How does a binder hold on to a surface where exposed backbone, hydrophobic side chains and acidic groups lie close together? Polar groups need new partners when they lose their water, while hydrophobic ones need a snug fit. That is the problem for this nanobody against IscA, an iron-binding protein of Fe-S cluster assembly from Bacillales. All structures and binding effects described here are computed, not measured.

Target sequence: MKISAEGKNYLDQILADSEVKTLRFFGVQGCCGMHLSVAIDPVQETDTVQTIEGINVAIDASIAPQLTDVKIHAEEEQGEIGLVLIGYTPTSC

Starting nanobody: QVQLQESGGGLVQAGGSLRLSCAASGSTRIYERPGWYRQAPGKQREFVAISNADSPKKAGSVKGRFTISRDNAKNTVYLQMNSLEPEDTAVYYCNVNLFFLQYWGQGTQVTVSA

Here is the predicted structure of the unmutated complex.
Amino acid sequence: MKISAEGKNYLDQILADSEVKTLRFFGVQGCCGMHLSVAIDPVQETDTVQTIEGINVAIDASIAPQLTDVKIHAEEEQGEIGLVLIGYTPTSC
Amino acid sequence: QVQLQESGGGLVQAGGSLRLSCAASGSTRIYERPGWYRQAPGKQREFVAISNADSPKKAGSVKGRFTISRDNAKNTVYLQMNSLEPEDTAVYYCNVNLFFLQYWGQGTQVTVSA
Repeated sequence: MKISAEGKNYLDQILADSEVKTLRFFGVQGCCGMHLSVAIDPVQETDTVQTIEGINVAIDASIAPQLTDVKIHAEEEQGEIGLVLIGYTPTSC
Repeated sequence: QVQLQESGGGLVQAGGSLRLSCAASGSTRIYERPGWYRQAPGKQREFVAISNADSPKKAGSVKGRFTISRDNAKNTVYLQMNSLEPEDTAVYYCNVNLFFLQYWGQGTQVTVSA
């Protein structure tokens, strides 16, 4: 997993305002099976933790196979900046 | 940063009703897929309902019993829960997203007694 310069700059800003300093990737039971959730959330015991470009990333084991080639990025749309994932294919319904 | 506060949980007897509310603050727009999830002890957090598309989506186990709605003027999402069963007992979480980043509330406990 990698982070772009834009992704790092965005994450540095939003984590600076948060007591929780970890970006967590985890699975939730969706309408068609396991769906990815990405949140600023405390590390859980079953997570694999790594530091990427100074960002603490926690990955739940249930979703880890879907994240192998993912790059964390940020985009601006209509004056809003937000986190996006390059190379992630959502689970279809 | 977006902050969510769930409310309306509690203890209710089977067959009863509860209405959950989720108030959002810290953003003036962006709730593309507001929804509700729940987590029972020892289980993964699971989908209950979302209110983002032309037609809301619901989990099969709650279809016909739960109704999701929203009030954009108040930045609030509601879950009306009717005909509650003991298996509906869980912590209920509201969820919204900004792009791929998802925000979760701290949860509200719903307990349904037989």

Numbering is sequential along each chain, not by an antibody scheme, and every mutation is in the binder. At the start, the binder's CDR3 loop makes backbone hydrogen bonds from Phe100 to target Leu83 and from Gln102 to target Val38. Its framework residues Arg45 and Phe47 pair with the backbone of target Gln29.

## Design 1: positions 58 and 99

Does mutating Lys58 to Tyr and Phe99 to Arg weaken binding?

Result: No, predicted binding is stronger, and both mutations carry forward. Phe99 lay against a patch that includes target Glu77 and Glu80, whereas Arg99 forms salt bridges with target Glu75 and Glu77. A positive charge plausibly suits these acids better. Position 58 has no steady contact before or after, but its share cannot be separated.

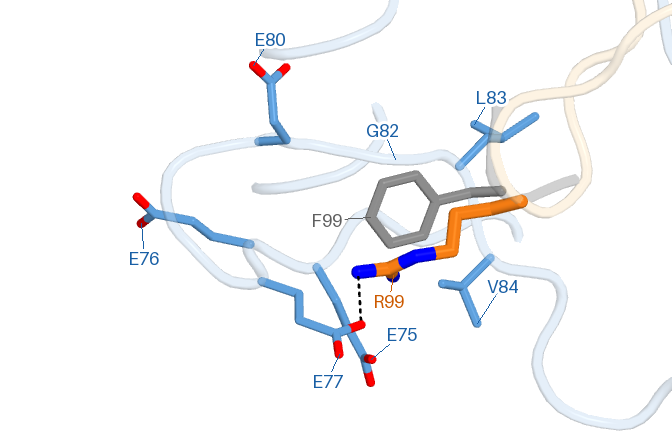
Phe99 to Arg near target Glu75, Glu77 and Glu80, with the old side chain gray, the new one orange and target residues blue. Only one of the repeated predictions is pictured each time, with dashes for its possible hydrogen bonds; the text goes by what most predictions agree on, which may be fewer bonds.

## Design 2: positions 98 and 100

Do Leu98 to Thr and Phe100 to Trp make the binder stick better?

Result: No, predicted binding is far worse. Leu98 only grazed the target, while Phe100 rested on target Val84, Leu85, Tyr88 and Pro90. Tryptophan may be too bulky, or threonine may disturb the loop, but no reliable complex emerges to settle it.

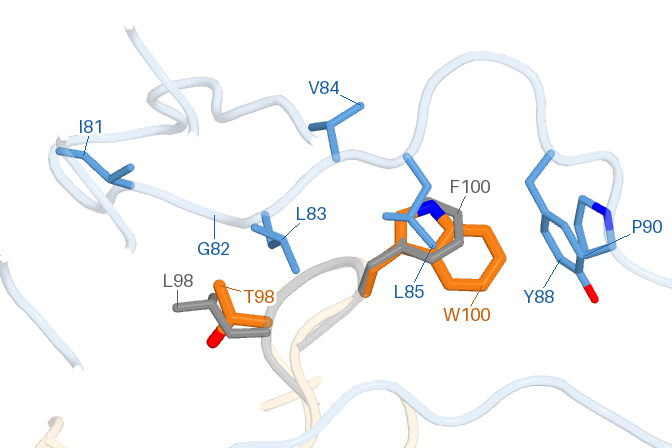
Leu98 to Thr and Phe100 to Trp near target Leu83, Val84 and Tyr88.

## Design 3: position 99

Would Arg99 to Pro tighten or loosen the grip?

Result: Loosen it greatly, in the prediction, and the binder cannot be placed with confidence. Proline cannot make arginine's salt bridges with target Glu75 and Glu77, and its ring may also force an awkward backbone shape.

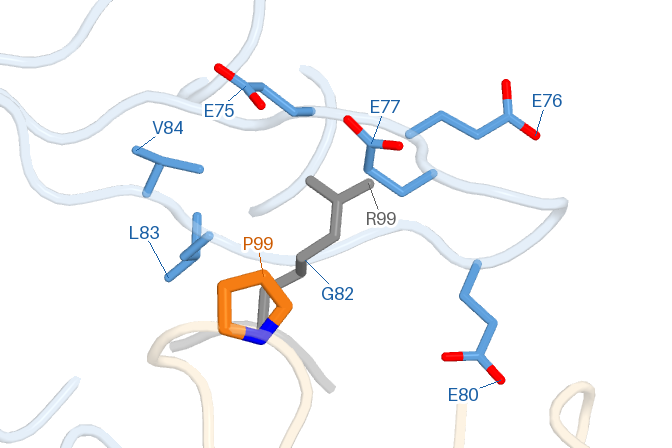
Arg99 to Pro near target Glu75, Glu77 and Gly82.

## Design 4: position 101

Does Leu101 to Val make this a weaker binder?

Result: Yes, it is predicted to be far weaker, with no dependable bound arrangement. Leu101 sat against target Ala39 and Leu83. Valine is also hydrophobic, but it is shorter and branches closer to the backbone, so it may not reach them.

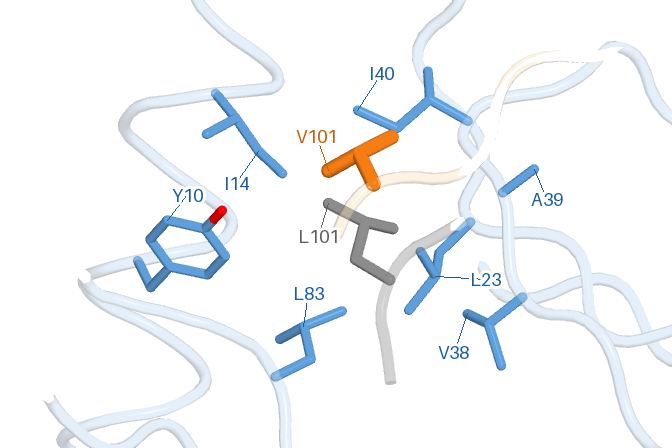
Leu101 to Val near target Val38, Ala39 and Leu83.

## Design 5: positions 99 and 102

Do Arg99 to Asn and Gln102 to Ile improve binding?

Result: No, computed binding is much worse, and the new contacts are uncertain. Asparagine lacks the charge that paired with target Glu75 and Glu77, and isoleucine cannot replace glutamine's side-chain hydrogen bonds to target Leu36 and Ser37. Either loss could matter.

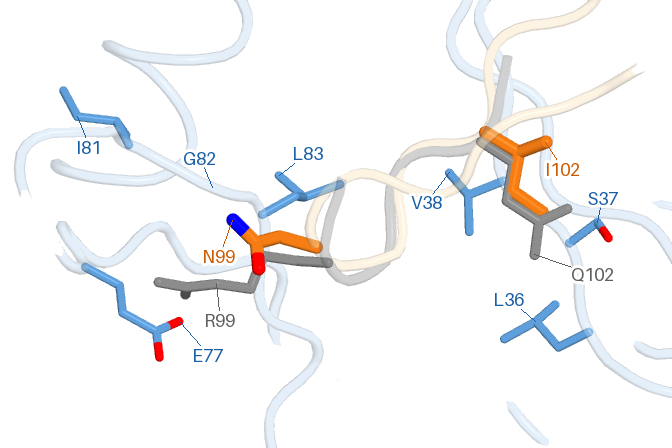
Arg99 to Asn and Gln102 to Ile near target Leu36, Ser37 and Glu77.

## Design 6: position 102

Would Gln102 to Asp tighten or loosen the hold?

Result: Tighten it, by prediction, making this the best design so far. The shorter Asp102 gives up the hydrogen bond to the backbone of target Leu36 but keeps those to Ser37 and Val38. Binder Gln44 gains contacts with target Gly27 and Val28, and binder Phe100 with target Leu83, while binder Lys57 loses its bond to target Cys93. A compact polar residue may let the surrounding surfaces settle closer.

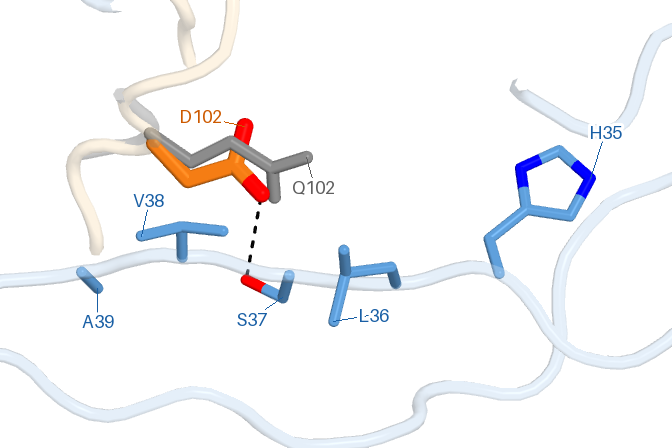
Gln102 to Asp near target Leu36, Ser37 and Val38.

## Design 7: position 31

Does Tyr31 to Leu weaken the binder?

Result: Not weaker, just about equivalent in predicted binding, so Tyr31 stays. Neither side chain at this CDR1 position touches the target steadily, which probably explains the indifference.

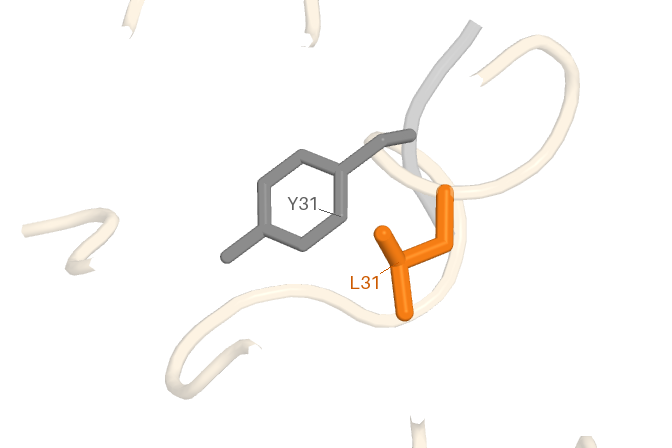
Tyr31 to Leu, with no target residue close enough to draw.

## Design 8: position 99

Does Arg99 to Asn, on its own, help the binder stick?

Result: No, modelled binding is worse. The salt bridge to target Glu77 disappears, and Asn99 only brushes the stretch from target Glu80 to Leu83. Binder Leu101 gains some packing while Phe100 loses some. A short, neutral side chain seems a poor substitute for arginine's reach and charge.

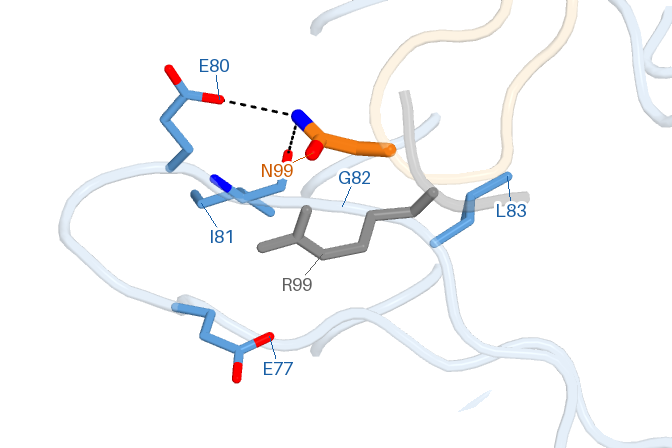
Arg99 to Asn near target Glu77, Glu80 and Gly82.

## Design 9: positions 100 and 102

Would Phe100 to Tyr with Asp102 to Asn tighten or loosen the grip?

Result: Loosen it, according to the prediction. Tyr100 keeps phenylalanine's contacts, but Asn102 loses the hydrogen bond to target Ser37, and binder Gln44 leaves target Gly27 and Val28 for Met34. This casts suspicion on position 102, although the pair does not isolate it.

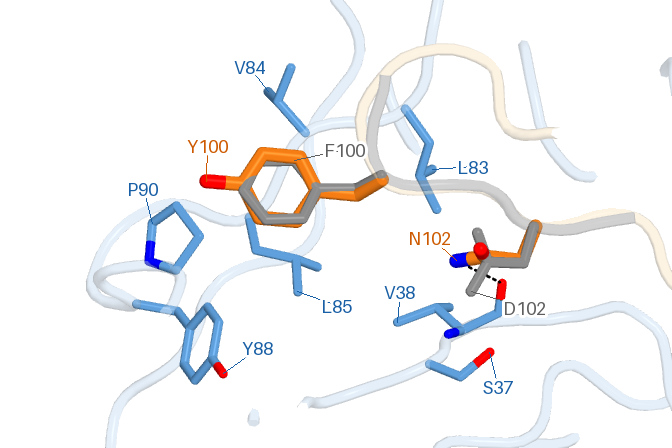
Phe100 to Tyr and Asp102 to Asn near target Ser37, Leu83 and Tyr88.

## Design 10: positions 30 and 100

Do Ile30 to Asn and Phe100 to Gly make a weaker binder?

Result: Not weaker; it is predicted to be stronger, in fact, and both mutations are kept. Gly100 gives up the ring's broad packing, and Asn30 just reaches target Glu80. The backbone hydrogen bond with target Leu83 passes to binder Arg99, whose backbone also bonds to target Tyr10, though its salt bridge to Glu77 is lost. Binder Leu101 gains contact with target Ile14. Glycine's flexibility may let the loop reseat, but neither mutation can take sole credit.

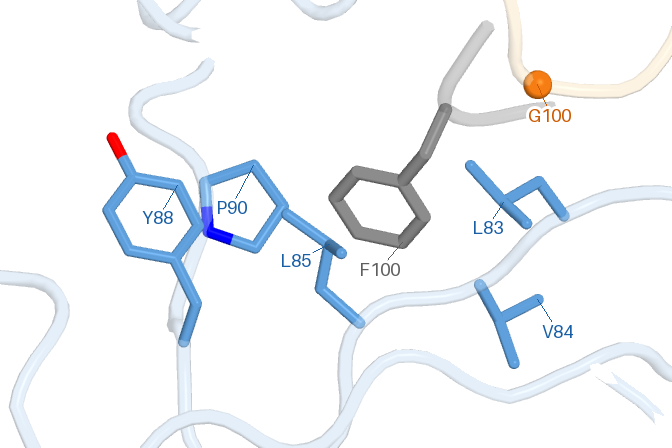
Phe100 to Gly near target Leu83, Val84, Tyr88 and Pro90.

## Design 11: position 101

Does Leu101 to Tyr make the binder stick better?

Result: No, expected binding is far worse. Tyr101 still meets target Val38 and Leu83 but loses Ile14. The binder shifts, and its Arg99 no longer bonds to target Tyr10. Taken with the valine result, this suggests a hydrophobic spot that is particular about size and shape.

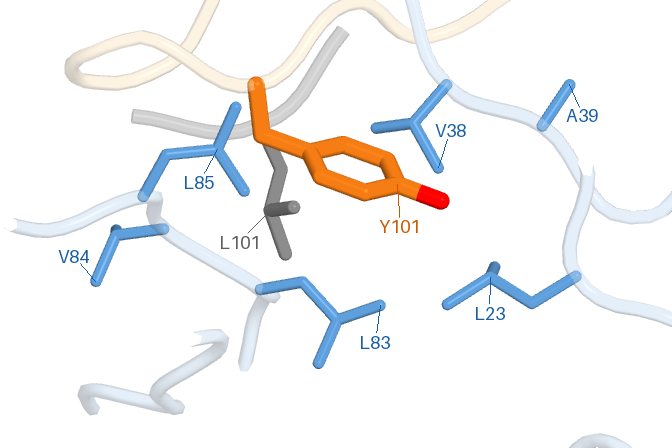
Leu101 to Tyr near target Val38 and Leu83, with the old binder laid onto the new pose.

## Design 12: positions 29 and 102

Would Arg29 to Asn and Asp102 to Ile strengthen or loosen the hold?

Result: Loosen it sharply, in a prediction that yields no trustworthy complex. Arg29 has no steady contact in the best design so far, whereas Asp102 hydrogen-bonds to target Ser37. Isoleucine's side chain cannot do so, making it the likelier, though unproven, cause.

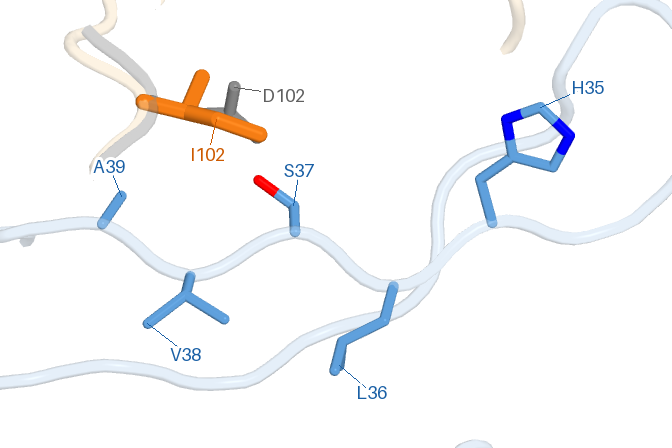
Asp102 to Ile near target Ser37 and Val38.

## Design 13: position 102

Does Asp102 to Tyr weaken binding?

Result: Yes, computed binding is much weaker. Tyr102 keeps the backbone bond with target Val38 but leans on Ser37 without hydrogen-bonding to it. Binder Gln44 loses its bond to target Gly27, and both it and Arg45 lose contact with target Val28, as though the large ring props the framework away.

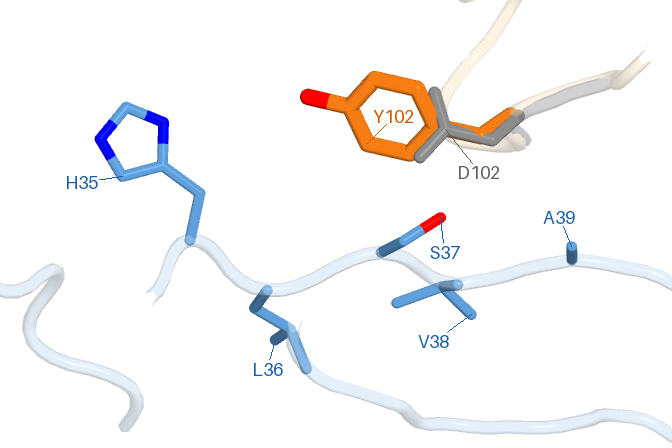
Asp102 to Tyr near target Leu36, Ser37 and Val38.

## Design 14: positions 28 and 57

Do Thr28 to Val and Lys57 to Arg help the binder stick?

Result: Yes, predicted binding improves, and both carry forward. Position 28 makes no steady contact either way. Lys57 skimmed target Cys93, and Arg57 skims Cys31 and Cys32 as well, while binder Gln1 gains contact with target Asp17. These small differences do not clearly explain the gain.

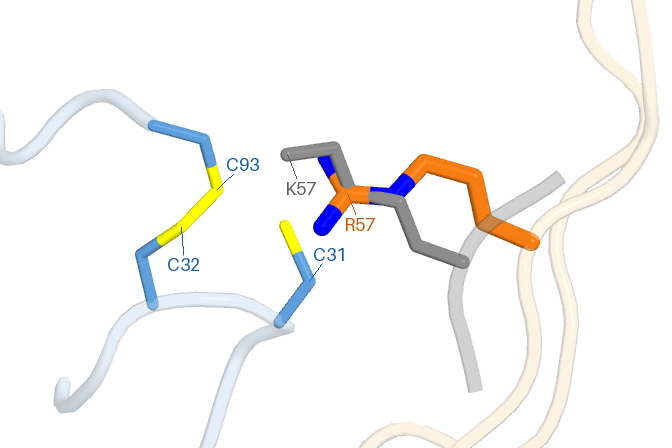
Lys57 to Arg near target Cys31, Cys32 and Cys93.

## Design 15: positions 98 and 102

Would Leu98 to Phe and Asp102 to Phe tighten or loosen the grip?

Result: Loosen it a great deal, as modelled. Phe98 loses leucine's faint touch on target Tyr10. Phe102 presses against target Ser37 and Val38 without the side-chain hydrogen bond, and binder Gln1 and Gln44 lose contacts. The resemblance to Tyr102 suggests that a ring fits poorly here, though position 98 may contribute.

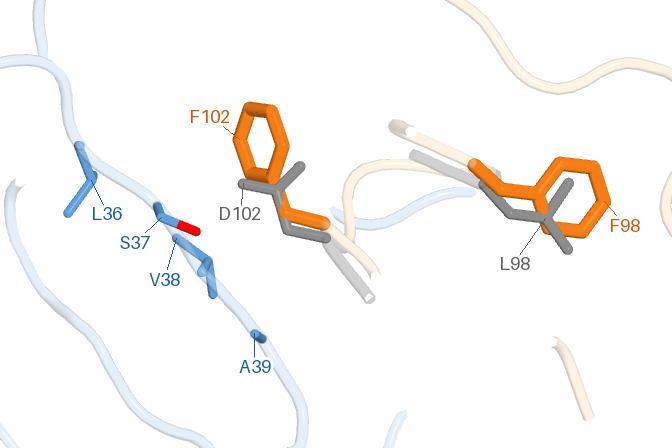
Leu98 to Phe and Asp102 to Phe, with target Ser37, Val38 and Ala39.

## Design 16: positions 102 and 103

Do Asp102 to Asn and Tyr103 to Leu give a weaker binder?

Result: Yes, a weaker one is predicted. This time Asn102 does bond to target Ser37, and it adds a bond to the backbone of Val38. However, Leu103 loses tyrosine's light contact with target Ile14, and binder Gln1 and Gln44 again lose contacts. Local hydrogen bonds apparently do not guarantee a better overall fit.

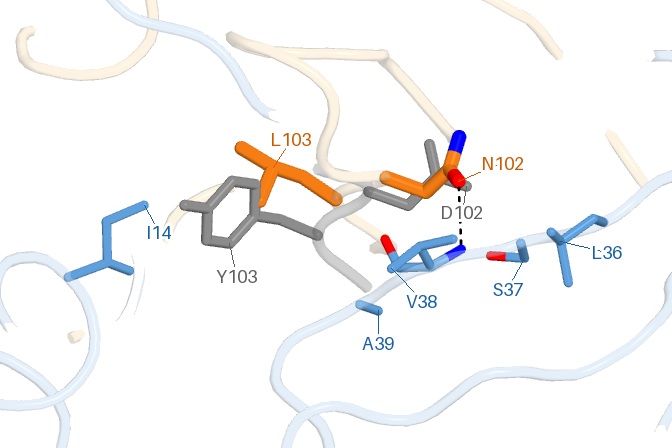
Asp102 to Asn and Tyr103 to Leu near target Ile14, Ser37 and Val38.

## Design 17: positions 101 and 102

Do Leu101 to Gln and Asp102 to Asn improve binding?

Result: No, predicted binding is far worse, and the binder's placement is uncertain. Leu101 nestled among target Ile14, Val38 and Leu83, where a polar amide would probably be costly to bury. Asn102 has appeared in other weaker predictions, so both mutations may contribute.

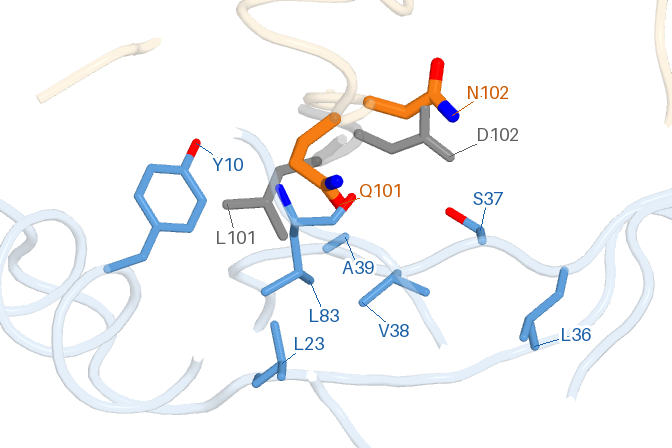
Leu101 to Gln and Asp102 to Asn near target Ser37, Val38 and Leu83, with the variant laid onto the earlier design's pose.

The best design overall is design 14, predicted to bind far better than the start, with a confidently modelled interface. It carries Thr28 to Val, Ile30 to Asn, Lys57 to Arg, Lys58 to Tyr, Phe99 to Arg, Phe100 to Gly and Gln102 to Asp.

Final nanobody: QVQLQESGGGLVQAGGSLRLSCAASGSVRNYERPGWYRQAPGKQREFVAISNADSPRYAGSVKGRFTISRDNAKNTVYLQMNSLEPEDTAVYYCNVNLRGLDYWGQGTQVTVSA

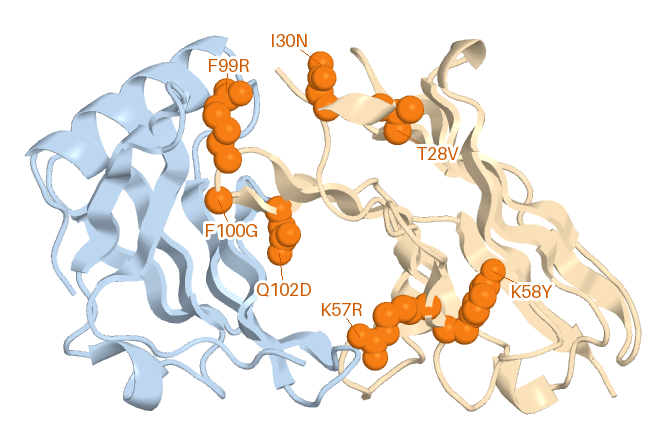
The final complex, with the target pale blue, the binder pale orange and side chains that differ from the start as orange spheres.

What, then, does this target want? The predictions favor an interface shared between framework and CDR3. Binder Tyr37, Gln44, Arg45, Glu46, Phe47 and Trp104 cover the target from Phe26 to Cys31, although no mutation tests them. In CDR3, position 99 does best with a long, positive arginine, which ends up in a salt bridge with target Glu80 and a backbone bond with Leu83. Position 100 needs no ring, and glycine serves well, at least alongside Asn30. Position 101 favors leucine against target Ile14, Val38 and Leu83, and position 102 favors a compact aspartate that bonds to target Ser37 while its backbone pairs with Val38.

The predictions argue against proline or asparagine at 99, a shorter or aromatic side chain at 101, and tyrosine at 102. Glutamine at 101 and isoleucine, phenylalanine or asparagine at 102 also look unfavorable, though each appears only alongside another mutation.